The target is the UPF0438 protein YifE from Gallaecimonas, or possibly one domain of it.

Target sequence: MQTSFVSSKRFFDQKHFPHGFARSGDFTRSEANLLEAHGQSLQALASGLLSPATAEEHQFLETCQGTRQPASALEKVWAKYQRILDNRKRVLTLCDDWASLRNAKARYDEPDDSSED

Starting binder sequence: GKSKKELRKEIEKLIKKLRKQAQKYIKRSPIFAEFLKNLNAMQEIYEENKDEKEILEMILESLKEGDELLKELIAQ

Folding the sequences together gives this model.
């Protein structure tokens, strides 16, 4: 019996969570502990750097591919982590889009009201 | 700072205000339609993330920036 999700190092994401997962306000202590303990292997599996070796690891990959809903605590916390990163990126992109409206006046200030009827 | 409940209340009120204001001016310029498109996308992220305080804080700050932008676009 092989052990699933073995990681040799604690997992951190200094770019997006510079104060750690637990202090971000997005994760419970339990969730942060799971990410720290297993995130290295989860990331390696999700990215294809590591092939799955156990049934649990195969099932995890199915959640990454969208063919199965997250069920285990590890699967749920990884999905939550990815969703938070995606949603933060979407918010920042929308902020950039809003800010750019000030600079795009020539492209948007010209009337185009004759064609809408 | 503010609790999640307080953040949700402020976000919902501001979304409603901004939507109403931008819709009032939608025929003046396509810029208001683009503003509304971004507002709708922001609302979708909000609805999916009501329990995540940092995302709520980012959304509220972005909506406040959107409020100032909309005032500028209207006043031009």
């Amino acid at each position: 019996m092989q052990t699933s999700f073995v990681s040799s190092k604690r997992f951190f994401d200094q770019k997006h969570f510079p104060h750690g997962f637990a202090r971000s306000g997005d994760f419970t202590r339990s969730e942060a502990n799971l990410l720290e303990a297993h995130g290295q292997s989860l990331q390696a599996l999700a990215s294809g750097l590591l092939s799955p070796a156990t049934a649990e690891e195969h099932q995890f990959l199915e959640t990454c591919q969208g063919t199965r809903q997250p069920a285990s605590a590890l699967e749920k916390v990884w999905a939550k982590y990815q969703r938070i990163l995606d949603n933060r990126k979407r918010v920042l992109t929308l902020c950039d889009d809003w800010a750019s409206l000030r600079n795009a006046k020539a492209r948007y200030d010209e009337p185009d009201d004759s064609s809408e009827d | 700072g503010k609790s999640k409940k307080e953040l949700r209340k402020e976000i919902e009120k501001l979304i409603k205000k901004l939507r109403k204001q931008a819709q009032k001016y939608i025929k003046r310029s396509p810029i208001f339609a683009e503003f509304l498109k971004n507002l709708n996308a922001m609302q979708e992220i909000y609805e999916e993330n009501k329990d995540e305080k940092e995302i709520l804080e980012m959304i509220l700050e972005s909506l406040k920036e959107g409020d100032e932008l909309l005032k500028e676009l209207i006043a031009q």

Every structure and binding outcome here is a computed prediction, with no laboratory measurement behind it.

Does L63P favour or disfavour binding to the target?

Prediction: It strongly disfavours binding. Leu63, in the binder's helix 3, only grazes the target's Trp98, yet with proline there the model cannot place the binder reliably. Proline lacks a backbone amide hydrogen and bends helices, so the likely cost is a distorted helix 3. The starting design remains the parent sequence.

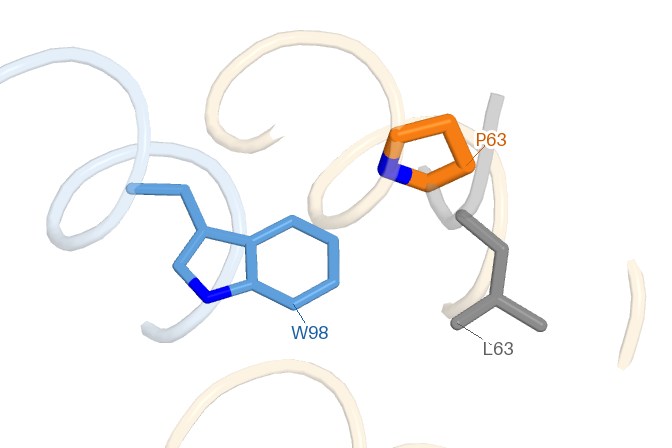
L63P beside target Trp98, with the variant laid onto the earlier pose, the old side chain gray, the new one orange and target residues blue. Throughout, dashed lines are the polar contacts of just the one model drawn; a bond that most other predictions lack is treated as absent in the text.

Is the E44D variant a stronger binder than the parent sequence?

Prediction: No, it binds about as well. Glu44 in binder helix 2 brushes the target's Arg90, while the shorter aspartate makes no lasting contact. So marginal an interaction probably contributes little. The edit is not kept.

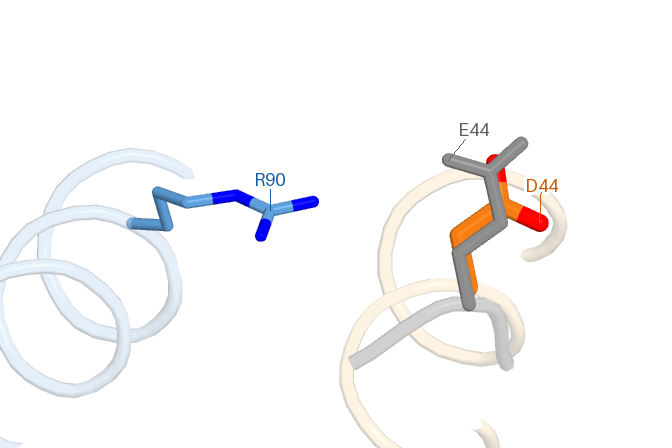
E44D with target Arg90.

In which direction does G66F shift affinity for the target?

Prediction: Downward; affinity likely drops sharply. Gly66 in binder helix 3 lies just within reach of the target's Trp98, and the phenylalanine variant has no dependable docked position. A large ring may crowd the space that glycine leaves for the tryptophan. The parent sequence stands.

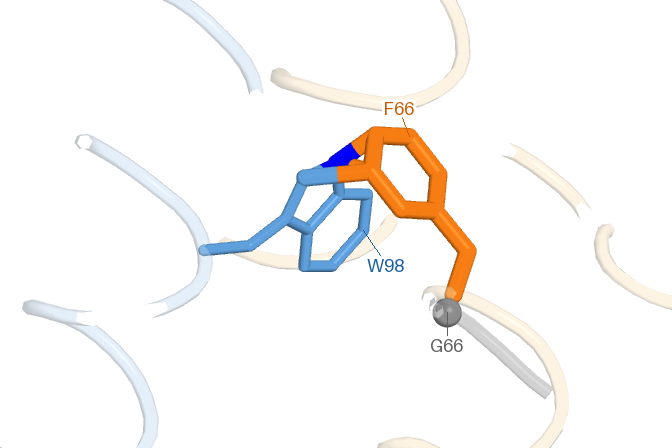
G66F with target Trp98.

What is the verdict on N38I: tighter, looser or the same binding?

Prediction: Tighter. Asn38 in binder helix 2 rests against the target's Leu94 and Trp98. Isoleucine keeps both and also reaches Asp97 and Leu101. Replacing a polar amide with a hydrocarbon side chain plausibly suits this largely nonpolar patch. N38I enters the parent sequence.

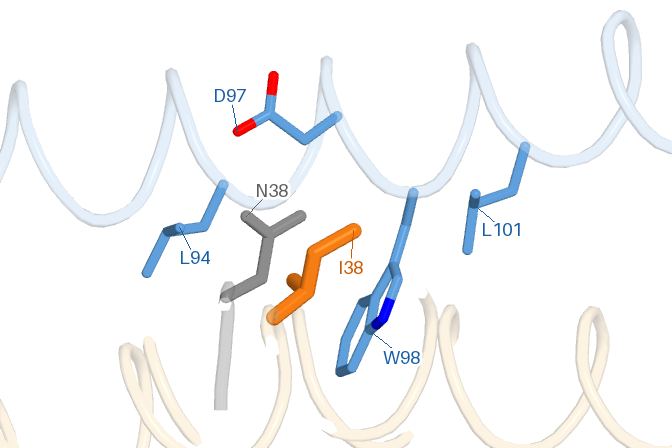
N38I among target Leu94, Asp97, Trp98 and Leu101.

Would the E65M variant be preferred over the parent sequence for engaging the target?

Prediction: No; neither binds better. In binder helix 3, methionine turns Glu65's faint contact with the target's Cys95 into real packing. Other binder residues gain contacts with target Val91 and Trp98, while binder Glu34 loses target Leu101. The added contacts bring no clear benefit, and the edit is dropped.

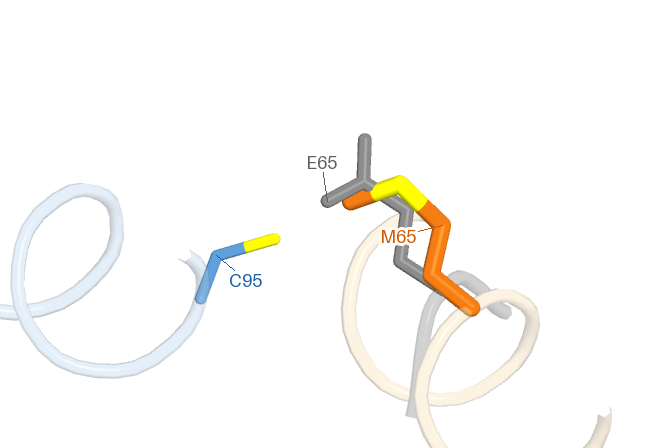
E65M with target Cys95.

Does P30F+E34L+I45E+L69Q favour or disfavour binding?

Prediction: It disfavours binding. In binder helix 2, Phe30 gains a contact with the target's Tyr108, Leu34 stays against Leu101, and Glu45 adds a salt bridge to Arg90. In helix 3, Gln69 keeps target Trp98 but trades Leu101 and Arg102 for Ala99. Polar groups at the formerly nonpolar positions 45 and 69 may outweigh the gains, though no edit is isolated. None is kept.

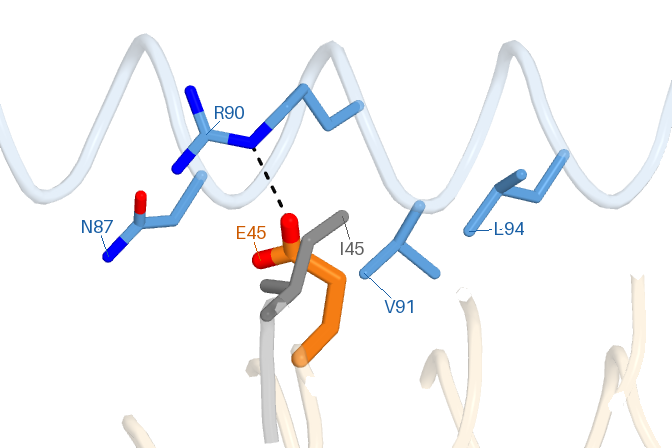
I45E with target Asn87, Arg90, Val91 and Leu94.

Is the I31P+I45F+E48M+Q76E variant a stronger binder?

Prediction: No, it is a much weaker binder. In the parent sequence, Ile31 meets the target's Leu101 and Lys105, Ile45 meets Arg90 and Val91, Glu48 pairs with Arg90, and the terminal Gln76 lies against Lys105. The variant cannot be docked with confidence, so its contacts are unknown. A proline in helix 2, extra bulk at 45 and the removed charge at 48 are all suspects. The set is discarded.

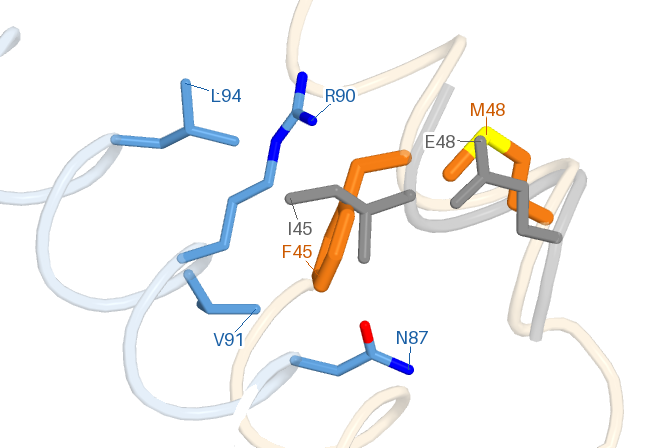
I45F+E48M with target Asn87, Arg90, Val91 and Leu94.

Which way does E52T shift affinity?

Prediction: Upward; affinity likely rises a great deal. Glu52, in the loop between binder helices 2 and 3, forms a salt bridge with the target's Arg83 but sits near the negative Asp26. Neutral threonine gives up both interactions and settles against Ile84. Binder Glu54 also gains a backbone hydrogen bond to Asp26 and contact with Ile84. Relieving the repulsion probably lets the loop fit more closely. E52T joins the parent sequence.

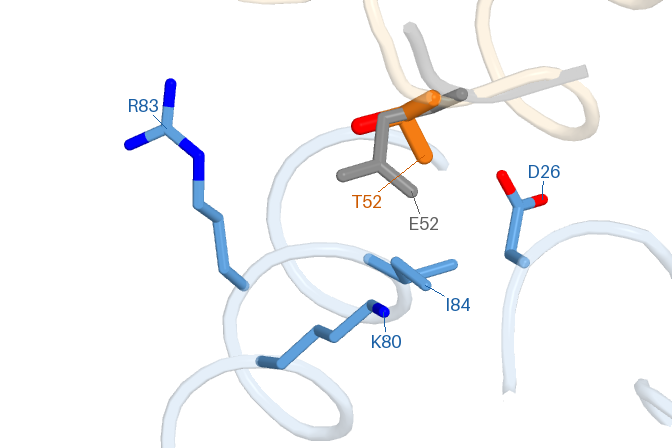
E52T with target Asp26, Lys80, Arg83 and Ile84.

Is binding tighter, looser or the same with I31F+M42N+I45V+L73I?

Prediction: About the same. In binder helix 2, Phe31 keeps the target's Leu101, Lys105 and Tyr108 but loses Ala104, Asn42 loses Val91 and Trp98, and Val45 loses Val91. Ile73 in helix 3 still meets Lys105. Helix 3 may compensate, since binder Ile59 now reaches Val91 and binder Ser62 hydrogen-bonds to Trp98. The parent sequence is unchanged.

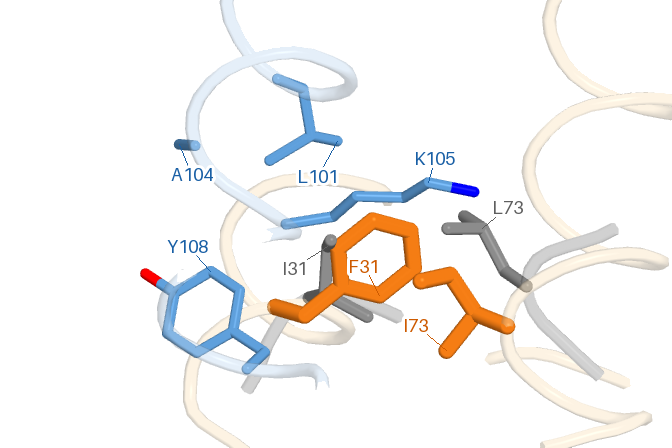
I31F+L73I with target Leu101, Ala104, Lys105 and Tyr108.

Would I45V alone be preferred over the parent sequence?

Prediction: No; the two bind about equally. The smaller valine in binder helix 2 keeps the target's Arg90 and lets go of Val91, while binder Leu63 picks up Trp98. Isoleucine's extra carbon appears dispensable, but removing it offers no advantage, so Ile45 stays.

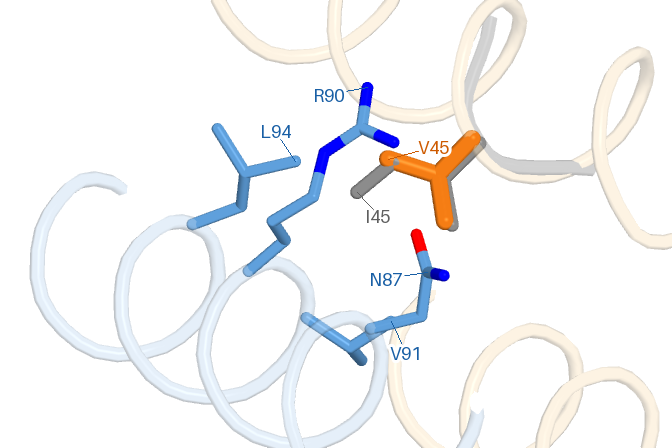
I45V with target Asn87, Arg90, Val91 and Leu94.

Does I31F+E44K+E54S+Q76N favour or disfavour binding?

Prediction: It favours binding. Binder Phe31 covers the same target residues as isoleucine: Leu101, Ala104, Lys105 and Tyr108. Lys44 makes no persistent contact, and Asn76 only skims Lys105 and Asp109. At the start of helix 3, Ser54 gives up glutamate's salt bridge to target Arg88 and contact with Ile84, but hydrogen-bonds to both Asp26 and Arg88. Binder Thr52 now touches Asp26 too. Removing another negative charge near Asp26 may help, although the credit cannot be divided. All four edits are carried forward.

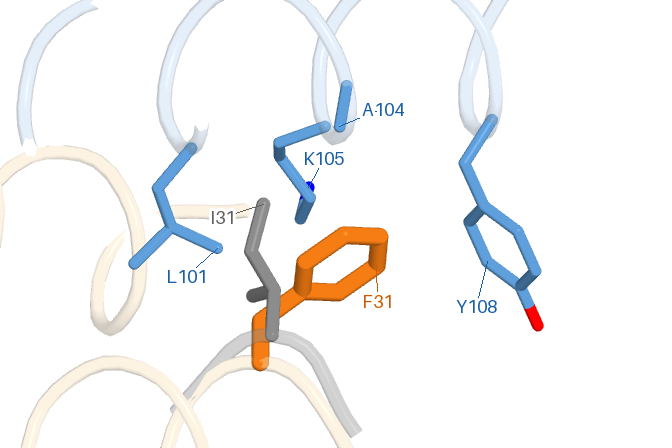
I31F with target Leu101, Ala104, Lys105 and Tyr108.

Is the N49Y variant a stronger binder?

Prediction: No, it is a weaker binder. Like Asn49, tyrosine in this binder loop lies against the target's Asn87 and hydrogen-bonds to it. Binder Ile55 loses target Ile84, while Ile59 gains Val91. The ring may disturb the loop's fit, but the contacts do not clearly explain the decline. Asn49 is retained.

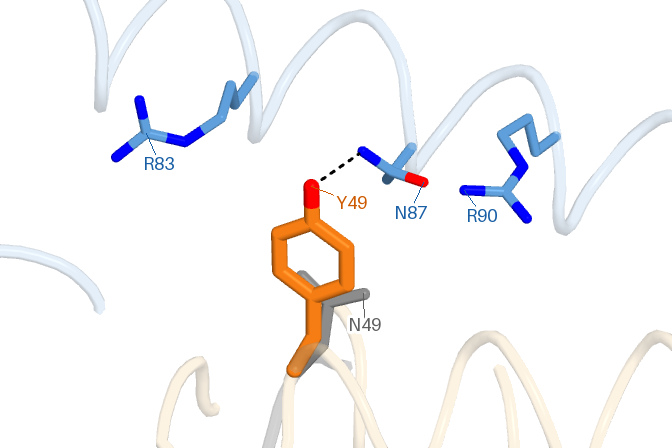
N49Y with target Arg83, Asn87 and Arg90.

In which direction does E34L+M58W+E65D+L69F shift affinity?

Prediction: Downward; affinity likely drops. Binder Leu34 keeps the target's Leu101, and Asp65 remains peripheral. In helix 3, Trp58 keeps Arg88 but loses methionine's contacts with Val91 and Leu92, while Phe69 loses Trp98. Binder Ser54 also loses its hydrogen bond to Arg88. Rigid rings may fit here less well than the aliphatic chains they replace, though neither is tested alone. The parent sequence stands.

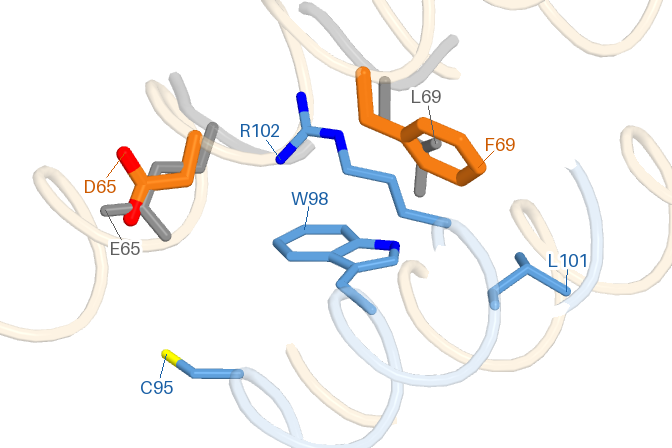
L69F+E65D with target Cys95, Trp98, Leu101 and Arg102.

What is the verdict on S54V: tighter, looser or the same?

Prediction: About the same. At the start of binder helix 3, valine preserves the backbone hydrogen bond to the target's Asp26 but cannot make serine's side-chain bonds to Asp26 and Arg88. Those bonds therefore seem optional, and being small and uncharged may matter more. Ser54 stays.

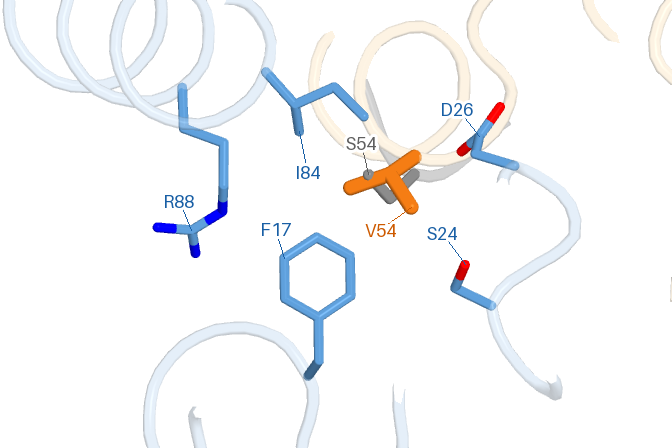
S54V with target Asp26, Ile84 and Arg88.

Would I45V+K53R+I55M+L69R be preferred over the parent sequence?

Prediction: No, the parent sequence binds better. Binder Val45 keeps only the target's Arg90. In helix 3, Arg53 retains the backbone bond to Asp26 and adds Gly25, Met55 trades Ile84 for Arg88, and Arg69 loses Leu101 while bringing a positive charge close to Arg102. That repulsion is a plausible cause, especially as I45V alone made little difference earlier, but the edits at 53 and 55 may contribute. None is adopted.

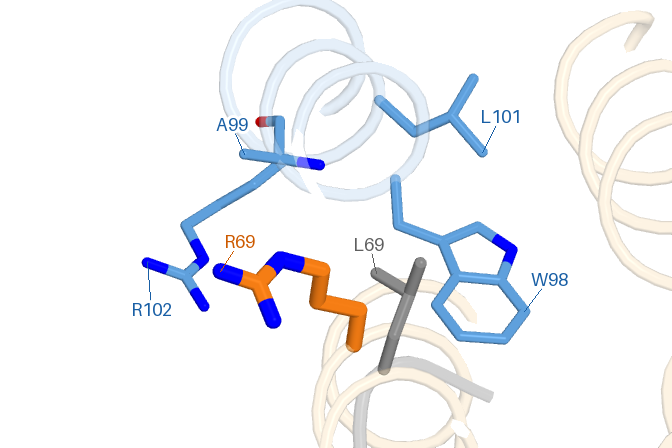
L69R with target Trp98, Ala99, Leu101 and Arg102.

Does F31D+E48Q+M58W+S62F favour or disfavour binding?

Prediction: It strongly disfavours binding. In binder helix 2, Asp31 gives up nearly all of phenylalanine's contacts, just grazing the target's Leu101, and Gln48 reduces the Arg90 salt bridge to a hydrogen bond. In helix 3, Trp58 again loses Val91 and Leu92, while Phe62 presses against Leu94, Cys95 and Trp98. Lost nonpolar packing and added bulk could both be responsible. The set is not kept.

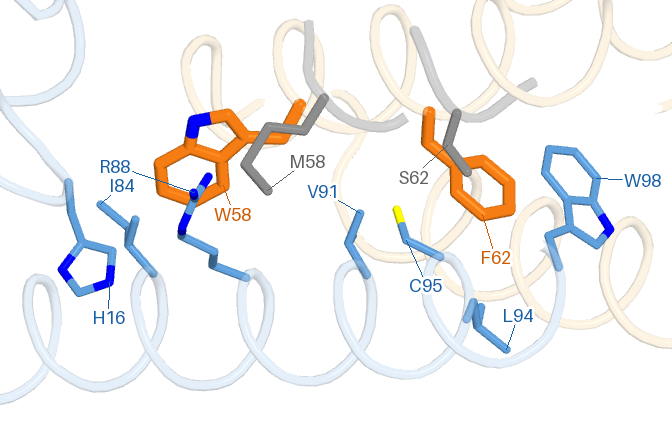
M58W+S62F with target Arg88, Val91, Leu94, Cys95 and Trp98.

The best design overall carries I31F+N38I+E44K+E52T+E54S+Q76N. It is predicted to bind far better than the starting design, with a confidently modelled interface.

Final binder sequence: GKSKKELRKEIEKLIKKLRKQAQKYIKRSPFFAEFLKILNAMQKIYEENKDTKSILEMILESLKEGDELLKELIAN

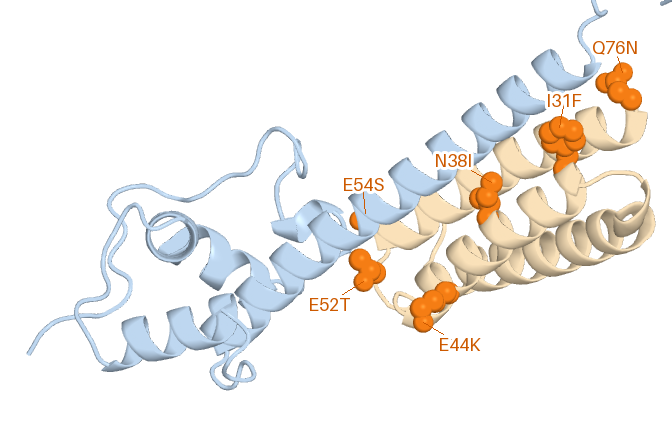
The final complex, with the target pale blue, the binder pale orange and side chains that differ from the start as orange spheres.

For this target, the predictions favour two intact binder helices laying nonpolar side chains along the target's helical stretch from Ile84 to Tyr108. Binder Phe31, Phe35, Ile38 and Leu69 cover the region from Trp98 to Tyr108, with isoleucine preferred to asparagine at 38. Ala41, Met42, Ile45, Ile55 and Met58 cover the region from Ile84 to Leu94, and valine also serves at 45. Around the edges, binder Glu48 and Glu72 pair with target Arg90 and Arg102, and Asn49 hydrogen-bonds to Asn87.

Near the target's Asp26, the predictions favour small, uncharged residues: threonine at binder position 52, the largest gain from a single edit, and serine or valine at 54, with the backbone at 53 and 54 supplying hydrogen bonds.

They argue against glutamate at 52, proline at 63, phenylalanine at 66 and tyrosine at 49. Less certainly, since these edits come only in combinations, they also discourage proline or aspartate at 31, tryptophan at 58 and replacing Leu69.